The binder, a 68-residue minibinder, lay across a surface of an AbiEi family antitoxin (type IV toxin-antitoxin system) from an unclassified Naasia. That surface combined an exposed strand, a neighbouring hydrophobic patch and a flank rich in arginine.

Target sequence: MRLPDLLGPIELPAAELEALRLDGTLYCLAGVWRPSDLPETGEARAAAVALTLRDRLVADRLTAAWVLGAAERVPSPLQCCVPIEDRGAAGTPQLDIREVRLADGDVLRIGDLRLTSPLRTAVDLLGGEAWGEGVSGVVARLLRTESRNRLGRMLEERRFSTHRARRVRRLTRMADDPASPGDGN

Starting binder: MSDLLQAVELAHEEARRRGLTIPELRVAPVDGVTYIGAFYPADEKDIFRVENGKITPAESPSEFERAQ

In silico complex, binder last:
Amino acid sequence: MRLPDLLGPIELPAAELEALRLDGTLYCLAGVWRPSDLPETGEARAAAVALTLRDRLVADRLTAAWVLGAAERVPSPLQCCVPIEDRGAAGTPQLDIREVRLADGDVLRIGDLRLTSPLRTAVDLLGGEAWGEGVSGVVARLLRTESRNRLGRMLEERRFSTHRARRVRRLTRMADDPASPGDGN
Amino acid sequence: MSDLLQAVELAHEEARRRGLTIPELRVAPVDGVTYIGAFYPADEKDIFRVENGKITPAESPSEFERAQ
């Protein structure tokens, strides 16, 4: 019998999912379970997150970075956003939701998952409160040389209302010294 | 990941060249190949195939024809 590619409590009771995980038949992926003979791919990460997020939610920050392969671990709670036009979603223990403005080109869709693009994800992380070696490494993996130049232009053109100077400073320090990714000061 | 970032940027540049805006881009991995789709009003679209660092125009894969 073939197991579904992703399983949750609808498919099997939680105790059975955990027993199968402990015996190596399943592994846990962002709060859902996947047969151990199926590799963890970006598509699988996107599908796992999509099962938790509602239709109007967009994965962002470290959740988007994890789906894109730039972060090693998925955050708990999952980080996501909703366009201000669609407000009304409340956070839950599984979801850290914020209301944001999203411009054209800021959103990708992989299967059923909406998530922020690599550049928008980097912008959001550059302005965050939890800046440090882990997060700066994630941003470095999201960016390449051309991506850094485009991100710099994006920061100038869009005039993000908060933390713009912080984002520019952090980006500049990364470009000047990649081996010292900046501690957020 | 580099290939995806380049493909996203190419799709956005093409939209700008055509004077169009894209609220979101669609991405579909299919048999080791990644497709990027920009969908415009009046059933116009640009589809790009991304494989081994090469980005080329392509026909829309069936994965883009599902509802939502």

The binder's first strand paired with the target's through backbone hydrogen bonds, from binder Leu25 and Val27 to target Val107 and Arg109. Alongside, its first helix set Leu5 against the target's Pro118 and Val8 against Leu108, while Glu9 and Glu13 formed salt bridges with target Arg150. All structures and binding effects here were computed, so however plausible, they remain unmeasured predictions. Mutations always refer to the binder.

## Design 1: L5K+R26W

With L5K+R26W, predicted affinity fell sharply from the start. Leu5 had rested on the target's Pro118 and Ser147, whereas Arg26 only grazed target Arg109. The variant could not be placed reliably on the target. A charge at a hydrophobic contact was a plausible cause, but the tryptophan may have contributed.

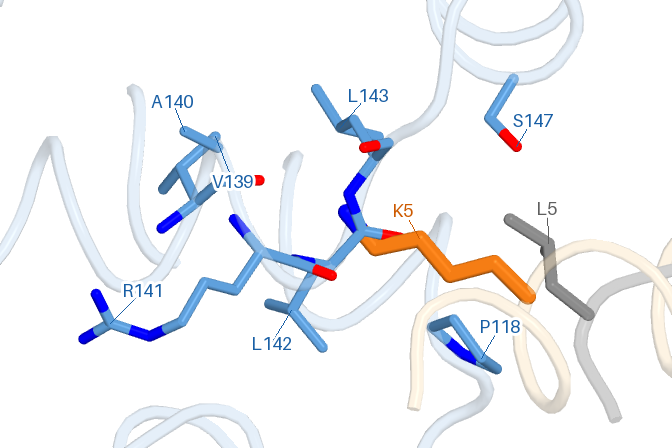
L5K overlaid on the earlier pose near Pro118, Leu142 and Ser147, with the old side chain gray, the new one orange and target residues blue. Here and below, any dashes link polar atoms that lie close in one sampled model; the text counts only contacts that most of the models share.

## Design 2: E13F+I22V+R26K

E13F+I22V+R26K ranked lower than the starting design. Phenylalanine removed the acid that had paired with target Arg150, while the other two mutations were conservative changes at marginal contacts. The lost salt bridge was a reasonable suspect, though no dependable pose emerged to check this.

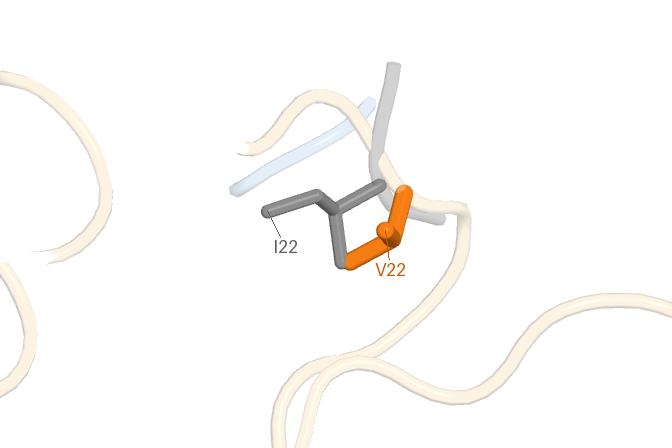
I22V, with no target residue near enough to be drawn.

## Design 3: L5R

L5R alone was computed to be unfavorable. Again the binding geometry was uncertain, but this time one mutation was responsible. Both basic replacements of Leu5 had now fared poorly, suggesting that the site beside target Pro118 preferred a nonpolar side chain.

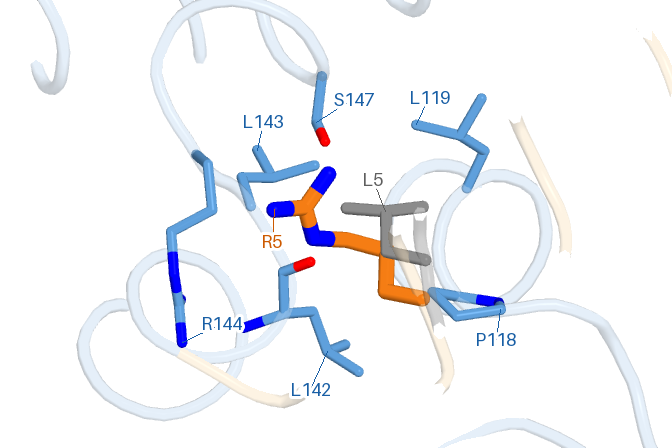
L5R overlaid on the earlier pose, near target Pro118, Leu142 and Ser147.

## Design 4: R16E+R26Y+E44R

R16E+R26Y+E44R came out ahead in the prediction and became the best design so far. Arg16 had made no consistent contact, but Glu16 formed a salt bridge with target Arg150. Tyr26 lay against target Arg109, a suitable partner for an aromatic ring, and Leu5 gained contacts with target Leu68 and Leu142. Position 44 stayed uninvolved. Both new side-chain interactions made chemical sense, but their shares could not be separated.

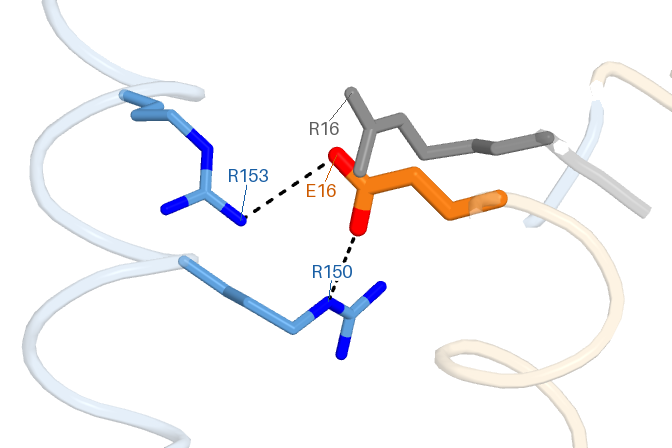
R16E near target Arg150 and Arg153, with the old binder overlaid on the new pose.

## Design 5: L4Y+Y26N

Predicted affinity fell with L4Y+Y26N. Tyr4 exchanged the leucine's contact with target Leu68 for packing on Ile110 and a hydrogen bond to Glu43. Asn26 still touched target Arg109, though with less surface to offer than a ring, and binder Glu9 came near the like-charged target Glu146. Any of these changes might have outweighed the new hydrogen bond.

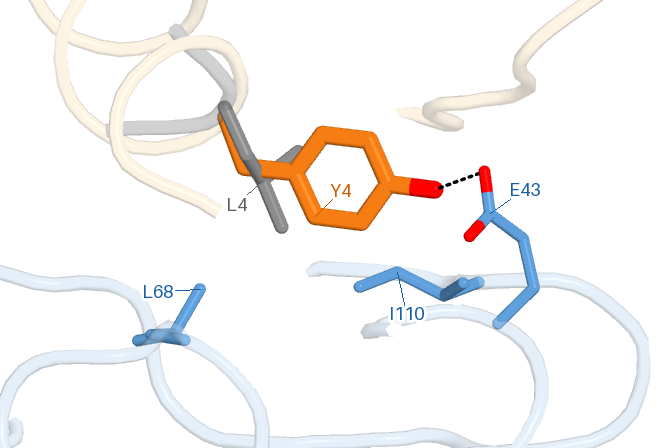
L4Y with target Glu43, Leu68 and Ile110.

## Design 6: V8E

V8E was expected to hurt binding. Val8 had packed against the target's Leu108 and Pro118; the glutamate instead paired with Arg150, and the binder shifted. Glu16 lost its own bridge to that arginine, and Leu5 left target Leu68 and Leu142. The mutation apparently sacrificed hydrophobic packing merely to swap one salt bridge for another.

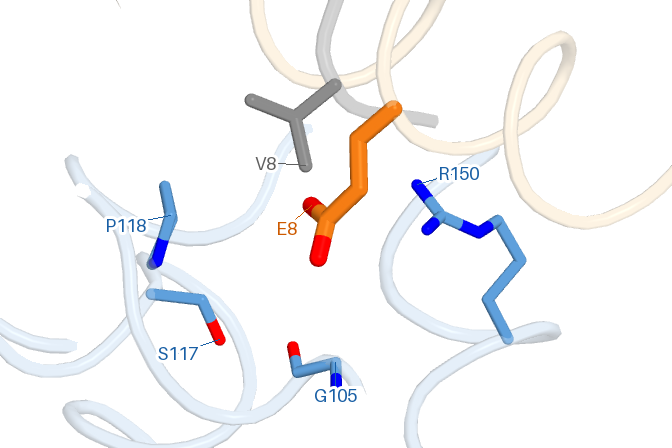
V8E near target Ser117, Pro118 and Arg150, with the old binder overlaid on the new pose.

## Design 7: E13D+P23L

E13D+P23L ranked higher than design 4 and was carried forward. Asp13 bridged to target Arg150, which Glu13 had by then only brushed. Leu23 packed on target Asp104 and made a backbone hydrogen bond with Gly105, where proline had made little contact. Unlike proline, leucine has a backbone NH and more conformational freedom, which may have helped strand pairing. Binder Val27 and Thr34 gained hydrogen bonds to target Gly111 and Glu43, respectively, although Glu24 lost its bridge to target Arg114.

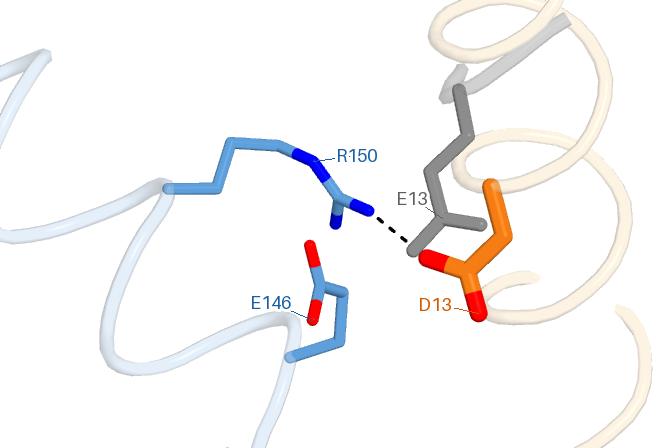
E13D with target Glu146 and Arg150.

## Design 8: D13E

The reversion D13E raised predicted affinity again, giving a new best design so far. The longer acid bridged to target Arg144 instead of Arg150, despite the nearby Glu146, and binder Met1 gained packing on target Leu143 and Arg144. This design differed from design 4 only by P23L, so that mutation was favorable in its own right.

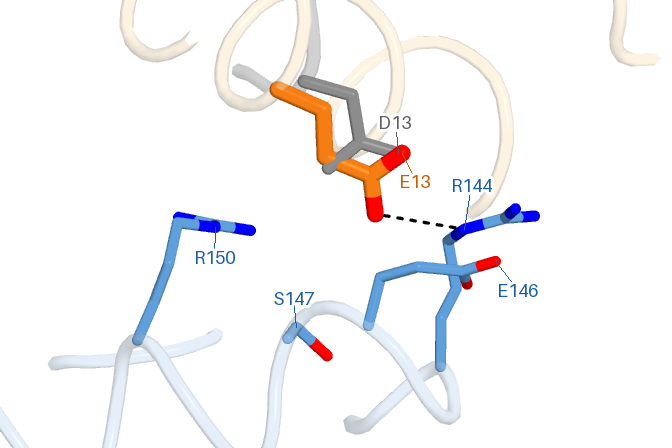
D13E with target Arg144, Glu146, Ser147 and Arg150.

## Design 9: D3E+H12F

D3E+H12F was computed to be favorable, and both mutations were kept. Position 3 had no persistent target contact before or after. His12 had made only glancing contacts, whereas Phe12 packed on the target's Gly105, Ser117 and Pro118, and binder Thr21 regained contact with target Asp104. A larger, nonpolar ring covering that patch was the likelier explanation, although it was never tested alone.

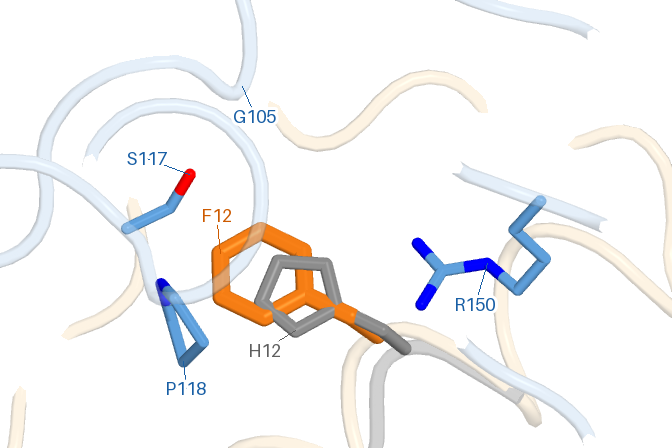
H12F with target Gly105, Ser117, Pro118 and Arg150.

## Design 10: V27A

V27A fell far behind design 9 in the prediction. Alanine still touched target Ile110 and kept the backbone bond to Arg109, but lost the one to Gly111. Binder Phe12 also came away from target Gly105 and Pro118. Valine's branched side chain favors strand geometry and probably steadied this end of the pairing.

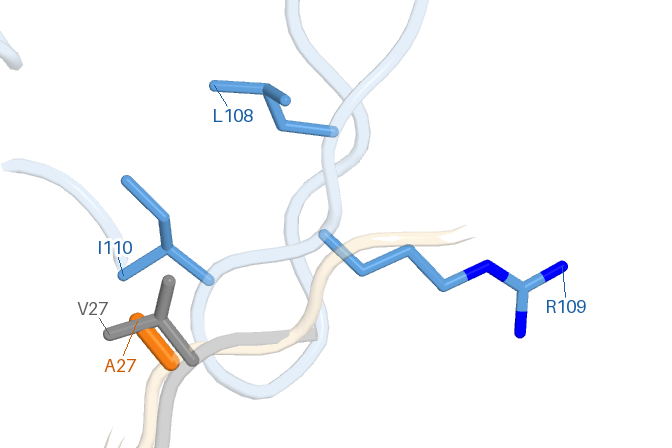
V27A with target Leu108, Arg109 and Ile110.

## Design 11: L4M+I22Q

A large drop in predicted affinity followed L4M+I22Q. Met4 retained the contact with target Gly42 and added Glu43 and Ile110. Gln22, however, lost the backbone hydrogen bond that Ile22 had made with target Gly105, and neighbouring Thr21 left target Asp104. Loosening of this binder loop may have outweighed the extra packing, though neither mutation was isolated.

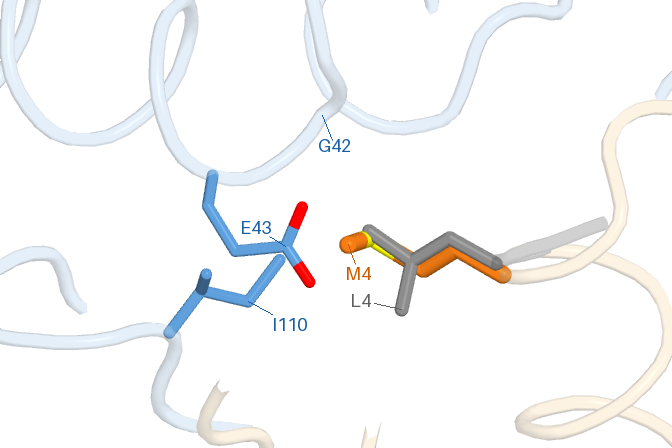
L4M with target Gly42, Glu43 and Ile110.

## Design 12: V27E

V27E ranked far lower than the best design so far. Glutamate kept the backbone bond to target Arg109 but lost both the Gly111 bond and the packing on Ile110. A charged side chain seemed a poor match for that hydrophobic neighbour.

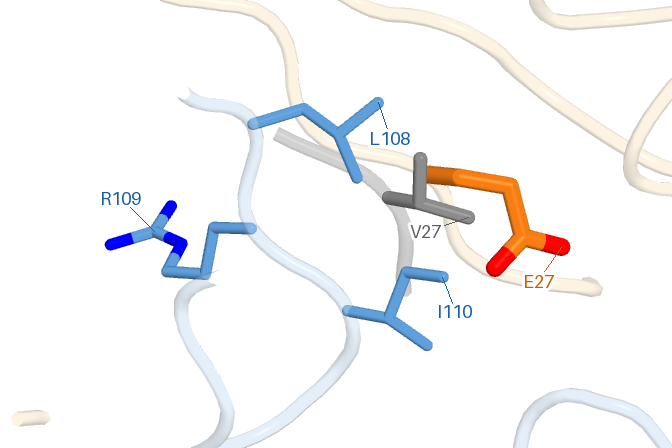
V27E with target Leu108, Arg109 and Ile110.

## Design 13: V27I

Predicted affinity was essentially unchanged by V27I, and valine was retained. Isoleucine preserved both backbone bonds and the contact with target Ile110, adding Leu108, while a few contacts elsewhere lapsed. Set beside alanine and glutamate, it suggested that position 27 needed a branched, hydrophobic side chain.

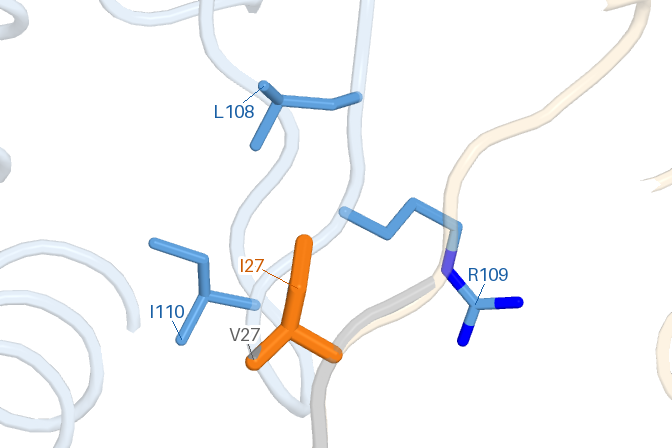
V27I with target Leu108, Arg109 and Ile110.

## Design 14: I22A+E24F

I22A+E24F was computed to be strongly unfavorable. Ala22 kept the backbone bond to target Gly105, but Phe24 gave up the salt bridge with Arg109 and scarcely reached Val107. Binder Glu9 and Glu13 also lost hydrogen bonds, although Glu9 gained a bridge to target Arg150. Removing the acid at position 24 was the most visible cost, but trimming Ile22 could also have mattered.

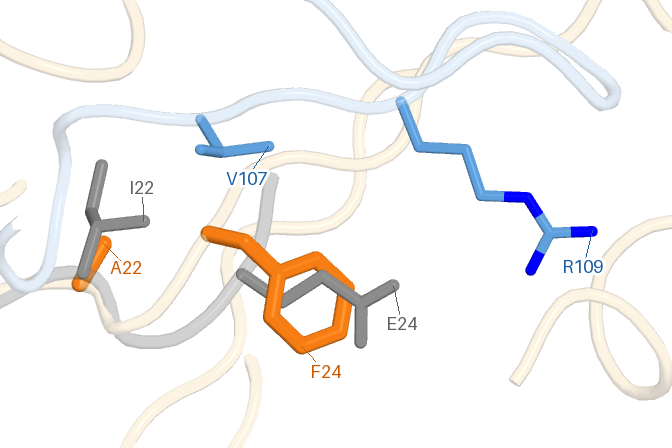
I22A+E24F with target Val107 and Arg109.

## Design 15: L4S+E16R+L25Y

L4S+E16R+L25Y came out far behind in the prediction, and no trustworthy pose was found. Leu4 had touched target Gly42, Glu16 had bridged to Arg150 and Arg153, and Leu25 had packed on Leu108. Serine offered less packing, arginine risked repulsion, and tyrosine may have crowded the paired strands, so no single cause could be assigned.

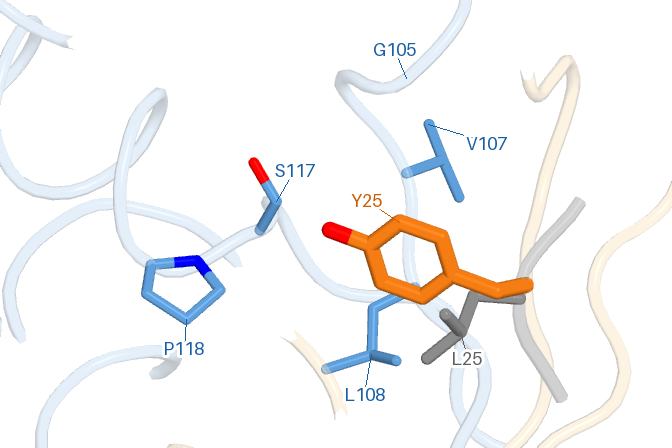
L25Y with target Val107, Leu108, Ser117 and Pro118.

## The resulting binder

Design 9 was the best overall, carrying D3E+H12F+R16E+P23L+R26Y+E44R. It ranked far higher than the start, and its interface was modelled with confidence.

Final binder: MSELLQAVELAFEEAERRGLTILELYVAPVDGVTYIGAFYPADRKDIFRVENGKITPAESPSEFERAQ

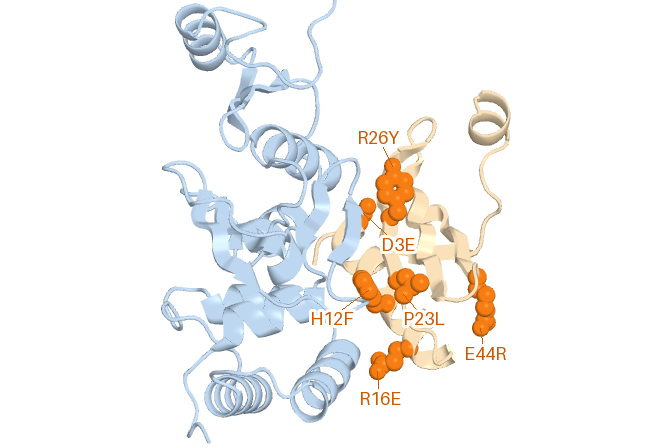
The whole final complex, with the target pale blue, the binder pale orange and side chains that differ from the start as orange spheres.

For this target, the predictions favored a binder strand paired along target Gly105 to Gly111, with leucine rather than proline at binder position 23 and valine or isoleucine at 27 against target Ile110. They favored hydrophobic cover over target Leu108 and Pro118, supplied by binder Leu5, Val8, Phe12 and Leu25. Around this core, the preferred design placed acids opposite the target's arginines: Glu13 to Arg144, Glu16 to Arg150 and Arg153, and Glu24 to Arg109, on which binder Tyr26 also packed. The evidence for positions 12, 16 and 24 to 26 came only from combined mutations. The clearest things to avoid were charges at binder positions 5, 8 and 27, even when a new salt bridge formed, and a side chain as small as alanine at 27.